# Changing a minibinder for an L,D-TPase domain protein

The target is an L,D-TPase catalytic domain-containing protein from Gammaproteobacteria.

Target sequence: MSCFEKDHLIANYAISSGKNGVGEKINSGCTPRGWHKIYSILGIDLPINSVMVAREWTGEIYSESLATQFPERDWILTRVLQLDGLEPGRNKGGDVDTLHRYIYIHGTPDTTQLGIPGSHGCIRLNNDAIIELAAWATKNTLVYIQ

Starting binder: QYKFIPPDLEGSDNMMHVDVLYEGKEEESLEELVEVLEEMIENAEEDSAEARVFKRFLRAVRRELREARRANQ

Here is the predicted structure of the unmutated complex.
Amino acid sequence: MSCFEKDHLIANYAISSGKNGVGEKINSGCTPRGWHKIYSILGIDLPINSVMVAREWTGEIYSESLATQFPERDWILTRVLQLDGLEPGRNKGGDVDTLHRYIYIHGTPDTTQLGIPGSHGCIRLNNDAIIELAAWATKNTLVYIQ
Amino acid sequence: QYKFIPPDLEGSDNMMHVDVLYEGKEEESLEELVEVLEEMIENAEEDSAEARVFKRFLRAVRRELREARRANQ
């Protein structure tokens, strides 16, 4: 992931995306392509490793002990940035709607292997990266996914 | 034919580029992003805020493409 402010590159982050590659359809396990915007930024004041479910903090802090207890649990940590599609018929509306598919950019455990696809469509960053990204991003920041 | 619905930019000149398909192929990825930005500028109204925003991003992406090409020889 590359972040641009005006006419300058300001940051690069390693990511992990959908394990089935690119695709816009609901339930595909794919990361949707094209123009998006940041719809919302959640968890700004939460401590690192805060566990998020349905866009809300559960009160839990991620640990390896917690992960051992729940090995099948999908870990959404620290911050959530919701994506909204800007291309009707491609990534907005019907069964190709990024926002209503709940595709996020979010934090993930430090043990997650970034640079390799492994999610169900969300874009995963390490905790330090998602904290920095969430502090920099605003509602309506443009996102191009390819 | 894809339609694009411009967001309210609210004075923000910020963009993220997320690269899913181009594992380890930064030059090829940046070349495609240049083409995308050129198309957005071509389709935008002349002297619009949208056109100015995409022109700024295009300058940055072209700079990054030149650097990627130098790194690959």

All structures and binding outcomes here are computer predictions, not measurements.

## L37F

Q: What happens when L37F puts an aromatic ring on the binder's first helix?

A: The mutant ranks about level with the starting design, which remains the template, the best design so far and the basis for the next mutant. Binder L37 rests on target W35, whereas F37 meets target F4, and binder I5 loses its backbone hydrogen bond to target L86. The ring seems to exchange contacts without a net gain.

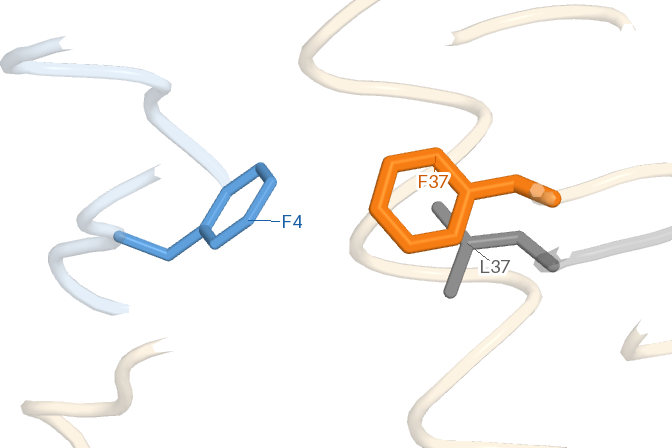
L37F beside target F4, with the old binder overlaid on the new pose, the old side chain gray, the new one orange and the target blue. The close-ups each come from a single predicted structure, whose polar contacts are dashed; the text goes by what most predictions agree on, which may be fewer bonds.

## M15F

Q: How does M15F, in the binder's strand, affect the ranking?

A: It makes little difference and is not kept. Binder F15 retains methionine's backbone hydrogen bond to target F4 and its contacts with W35 and L142, while adding packing against target F4 and Y144. There appears to be room for a ring, but no reward for it.

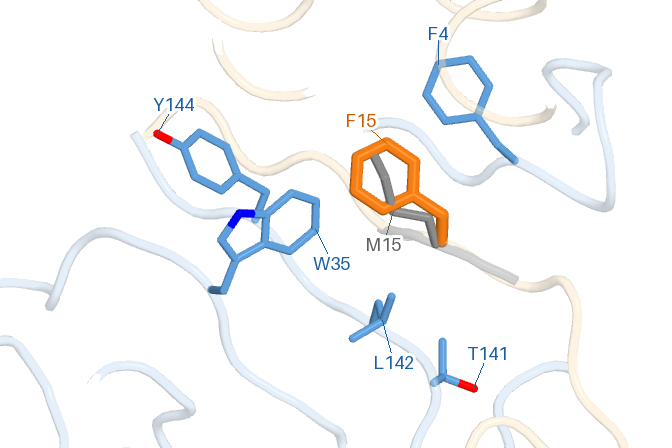
M15F among target F4, W35, L142 and Y144.

## D13P/M40Q

Q: What follows from D13P, just before the strand, together with M40Q in the first helix?

A: The pair is predicted to bind far worse and is dropped. Proline has no backbone NH, and binder position 13 loses its backbone hydrogen bond to target K6, touching L142 instead. Binder position 40, now polar, leaves target W35 to hydrogen-bond with Q146, and the pose shifts. Either change could be responsible.

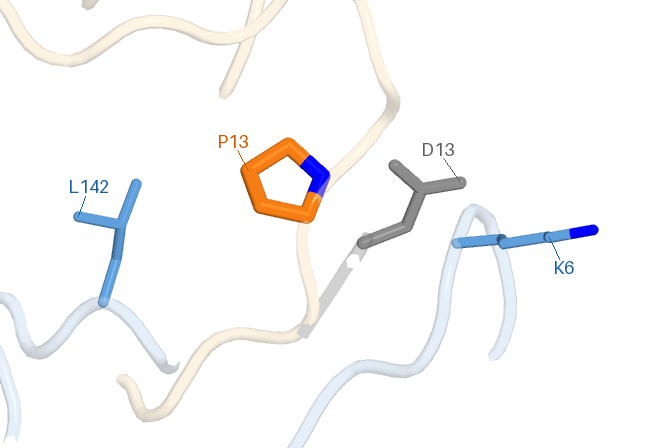
D13P with target K6 and L142.

## F4V/E64Q

Q: How does the binder fare with F4V in its opening loop and E64Q in its second helix?

A: Its rank is essentially unchanged, so the template stays. Binder V4 still reaches target W35 and exchanges L86 for E87. Binder Q64 keeps target L9 but loses target F4. In this pairing, neither the ring nor the charge seems essential.

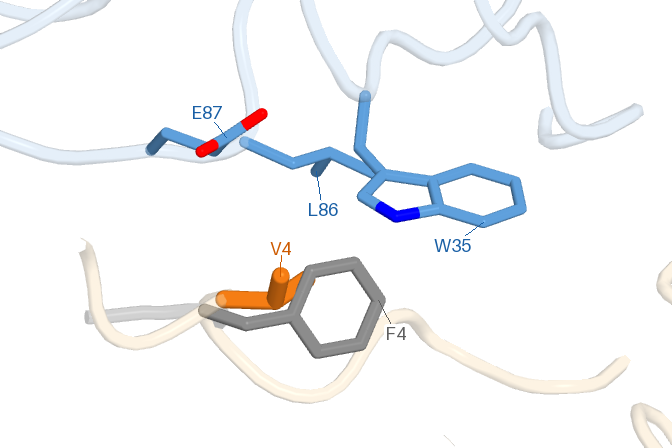
F4V with target W35, L86 and E87.

## D19L

Q: What if D19L makes an acidic strand position hydrophobic?

A: The mutant ranks far lower, so D19 stays. The aspartate only grazes target I15 and Q146. Leucine instead sits against target M1, C3, L133, W136 and V143 and pairs its backbone with L142 and Y144, largely the role of binder M16 in the template. This suggests that an extra hydrophobic residue pulls the strand out of register.

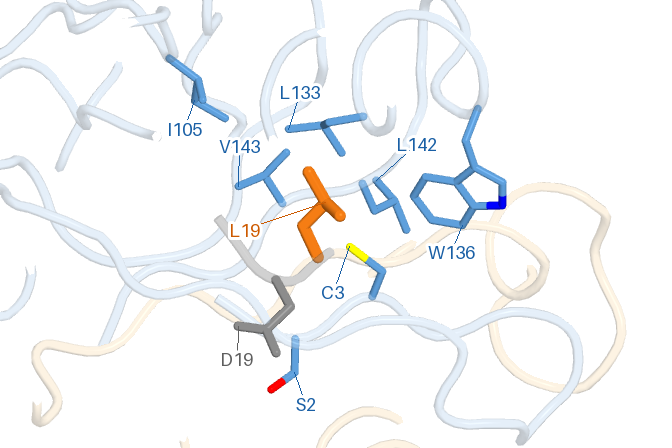
D19L near target C3, L133, W136 and V143, with the old binder overlaid on the new pose.

## D19N/L33I/V36P

Q: What comes of combining D19N with L33I and V36P in the first helix?

A: This mutant is predicted to bind worse and is set aside. Binder N19 and I33 keep their predecessors' contacts, while P36 holds target Y144 but loses W35. Binder L21 also detaches from target V22 and Q146. Proline may distort the helix, though its effect is not isolated.

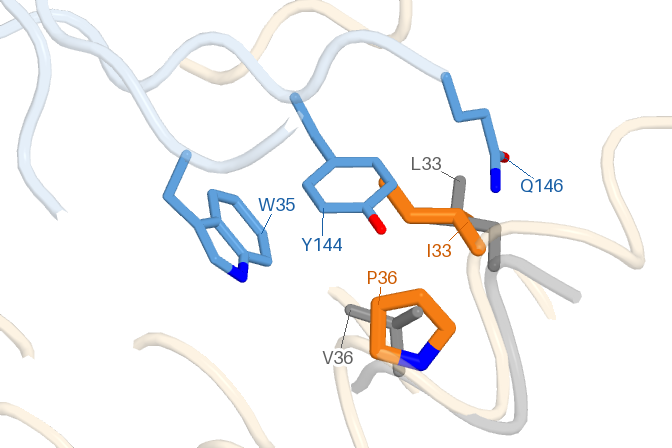
V36P and L33I with target W35, Y144 and Q146.

## F4L/S29D

Q: Where does F4L rank when paired with S29D in the first helix?

A: It ranks far lower, and neither change is kept. Binder L4 retains target W35 and L86 and adds E87, while position 29 still only brushes target Q146. Elsewhere, binder P7 loses target N140 and L142, and binder L21 loses target V22. Contacts at the changed positions do not explain so large a drop.

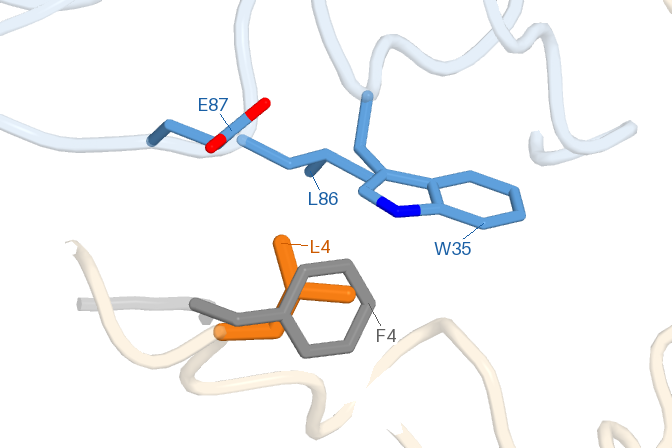
F4L with target W35, L86 and E87.

## V36K

Q: What does a positive charge in the first helix, V36K, do?

A: Predicted binding is far worse, so V36 remains. Valine lies against target W35 and Y144, whereas lysine leaves both for a salt bridge with target E87. Binder I5 also loses target L86 and P88. The charge pair apparently cannot replace compact hydrophobic packing on the two rings.

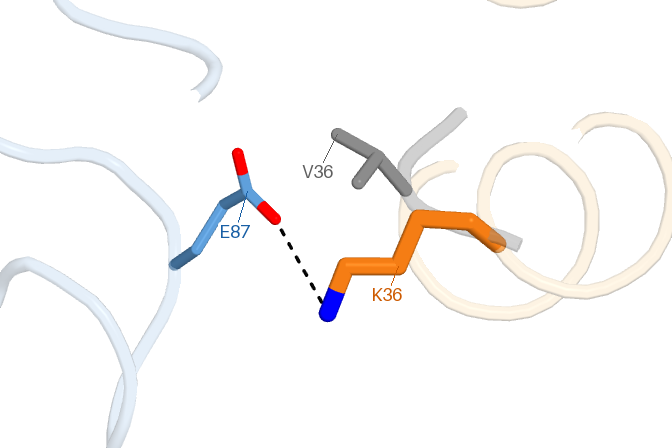
V36K with target E87, the old binder overlaid on the new pose.

## L33K/F57N

Q: How do L33K and F57N, one polar replacement in each helix, compare with the template?

A: Together they rank far lower and are discarded. Binder K33 leaves target Y144 and hydrogen-bonds to target S2 and N12, while binder N57 still touches target F4. Binder I5 loses its hold on target L86 and P88. Removing hydrophobic side chains may unsettle the interface or the binder's own fold.

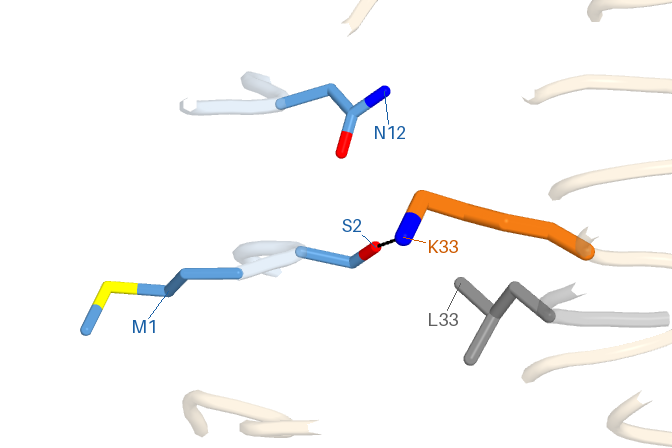
L33K with target M1, S2 and N12, the old binder overlaid on the new pose.

## E23Q/V36A

Q: What happens with E23Q, in the loop after the strand, plus V36A?

A: The mutant is predicted to bind far worse, leaving the template in place. Binder position 23, previously almost out of contact, now hydrogen-bonds to target I15 and S17 and lies against G115 and P117. Binder A36, however, loses target W35 and Y144. As with V36K, new polar contacts seem not to compensate, although either change could contribute here.

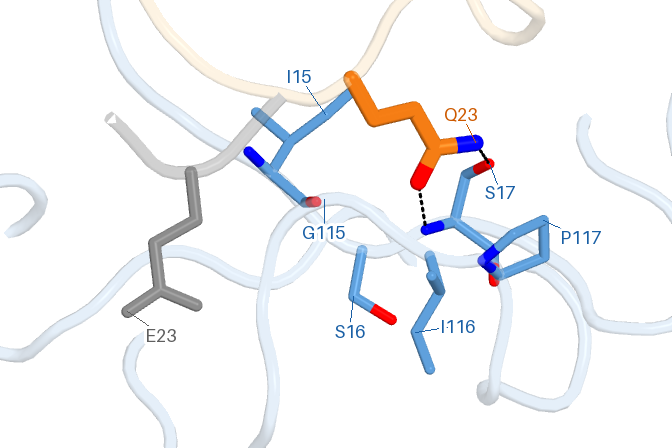
E23Q with target I15, S17, G115 and P117, the old binder overlaid on the new pose.

## L33E/R59Y/E64Y

Q: What results when L33E accompanies R59Y and E64Y in the second helix?

A: The combination ranks far lower and is not kept. In the template, binder L33 touches target Y144, R59 forms a salt bridge with target D7, and E64 lies against target F4 and L9. The mutant cannot be placed reliably on the target, so no new contacts are available to explain the result.

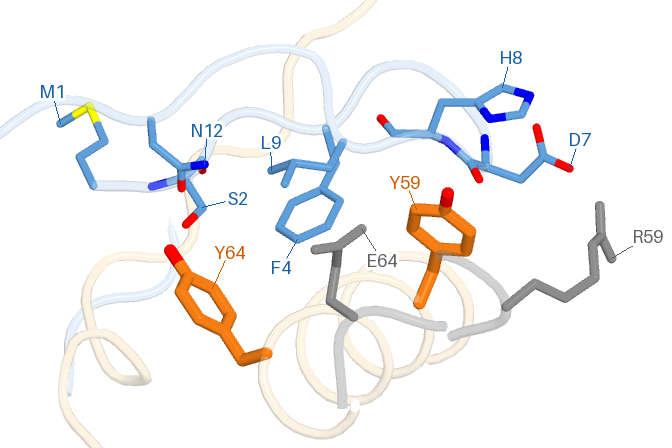
R59Y and E64Y near target F4, D7, H8 and L9, with the mutant overlaid on the template's pose.

## S12N

Q: What is the effect of S12N, in the loop before the strand?

A: The mutant is predicted to bind better and becomes the template. Serine scarcely reaches target T138 and T141, while asparagine hydrogen-bonds to the backbone of target N140. Binder Y2 also gains target G89. The longer amide side chain plausibly helps secure the loop as it enters the strand.

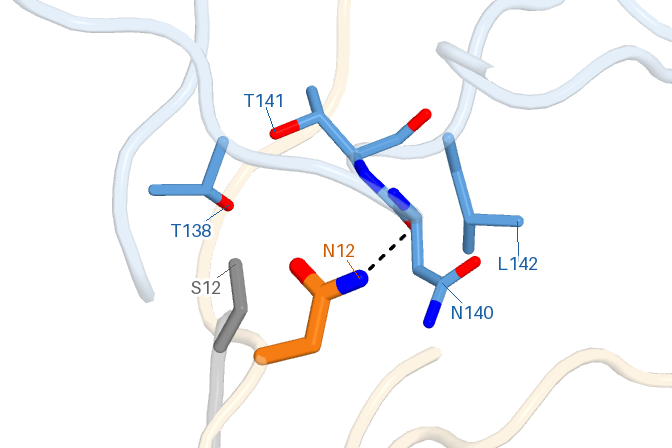
S12N with target T138, N140, T141 and L142.

## Y2R/M15F

Q: How does M15F behave on this template alongside Y2R, near the binder's N-terminus?

A: Predicted binding is about the same, and neither change is adopted. Binder Y2 lies on target E87, G89 and R90, whereas R2 finds no lasting partner. Binder F15 again adds target Y144. Since M15F alone was also neutral, the tyrosine's contacts appear dispensable.

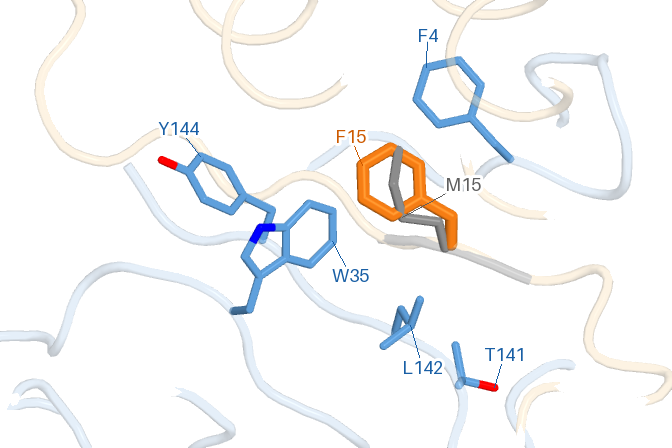
M15F with target F4, W35, L142 and Y144.

## D13T/M16L

Q: What do D13T in the loop and M16L in the strand do together?

A: They rank higher, and both join S12N in the template. Binder T13 keeps the backbone bond to target K6 and adds a hydrogen bond to target E5. Binder L16 preserves the backbone pairing and stays against target M1, L133, W136 and V143, exchanging I38 and T141 for C3. Leucine may fit this pocket better, or removing an acid near target E5 may ease repulsion. The gain comes even though binder N12 loses its bond to target N140.

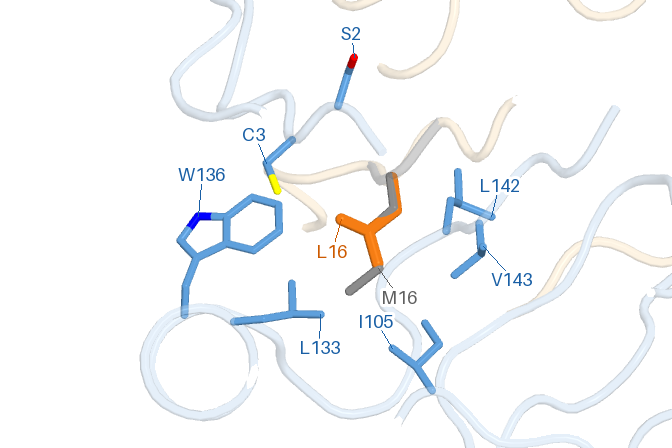
M16L among target C3, L133, W136 and V143.

## A60D

Q: What if A60D adds an acid to the second helix?

A: The design ranks far lower, so alanine stays. Binder A60 nestles against target F4, D7 and H8, but aspartate keeps only D7. Binder T13 also loses its hydrogen bond to target E5. A larger, negative side chain probably suits neither the tight space nor the charge of target D7.

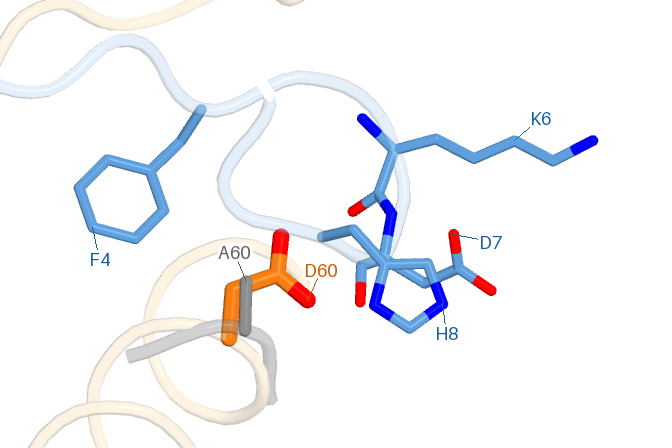
A60D with target F4, K6, D7 and H8.

## N14R/H17L/V61A

Q: How do the strand changes N14R and H17L fare with V61A in the second helix?

A: The mutant is predicted to bind better, and all three enter the template. Binder R14 keeps asparagine's packing on target W136 and T141, and gains a salt bridge with E5 and hydrogen bonds to the backbones of W136 and L142. Binder L17 retains the backbone bond to target S2 and touches Q146 without histidine's hydrogen bond. Binder A61 largely withdraws from target F4. Arginine's reach and charge offer the likeliest explanation, but no mutant tests it alone.

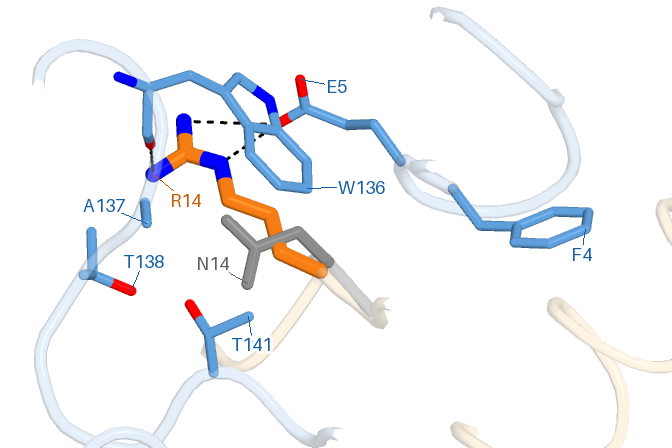
N14R with target E5, W136 and T141.

## L21D/V36A

Q: What happens when L21D, just past the strand, is paired with V36A?

A: The pair ranks lower and is not carried forward. Binder L21 lies against target V22 and Q146 and makes a backbone hydrogen bond with the latter, whereas D21 only skims Q146. Binder A36 keeps target Y144 but loses W35. Both changes remove hydrophobic contact, so either may account for the decline.

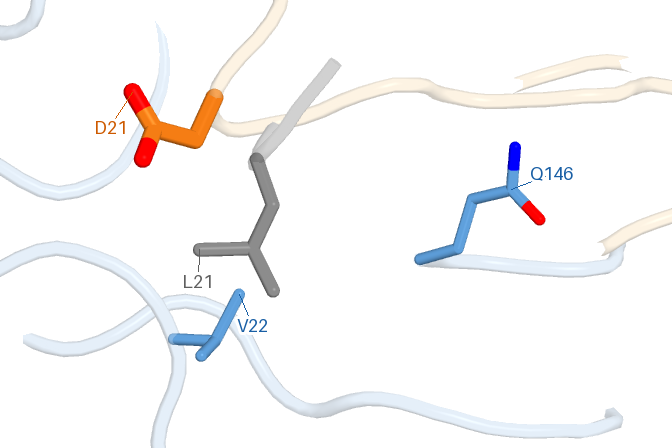
L21D with target V22 and Q146.

## The resulting design

The best design carries S12N/D13T/N14R/M16L/H17L/V61A. It ranks far higher than the start, and its interface is predicted with confidence.

Final binder: QYKFIPPDLEGNTRMLLVDVLYEGKEEESLEELVEVLEEMIENAEEDSAEARVFKRFLRAARRELREARRANQ

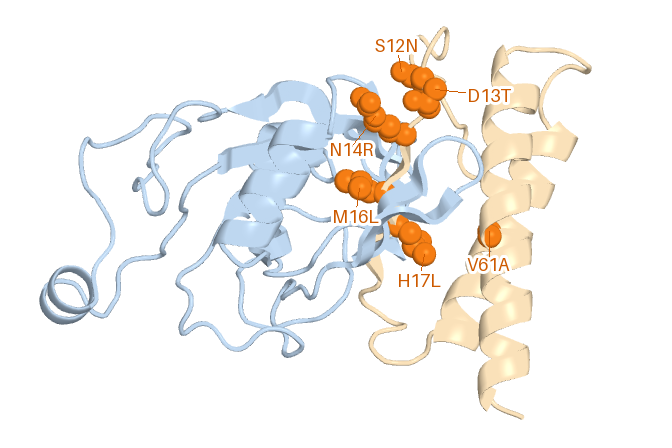
The final complex, with the target pale blue, the binder pale orange and the side chains that differ from the start as orange spheres.

## What this target wants from a binder

The predictions favor a binder strand that pairs its backbone with target S2 and F4 on one side and L142, Y144 and Q146 on the other. Hydrophobic side chains anchor it: binder L16 against target L133, W136 and V143, binder V18 against target I123 and I145, and methionine or phenylalanine at position 15 against target W35 and L142. Leading into the strand, the favored binder residues are polar: N12, the only gain shown in isolation, then T13 and R14, the latter reaching target E5.

Around the strand, the predictions favor a compact hydrophobic valine at binder position 36 against target W35 and Y144, and a small alanine at 60 against target F4, D7 and H8. Hydrophobic residues at binder positions 21, 33, 40 and 57 also look worth keeping, though that evidence comes from combined changes.

The changes to avoid are a charged residue like lysine at binder position 36 or aspartate at 60, a leucine at 19 that may shift the strand, and probably proline at 13 or 36. New hydrogen bonds or salt bridges are not predicted to help when they come with lost packing on target W35 and Y144.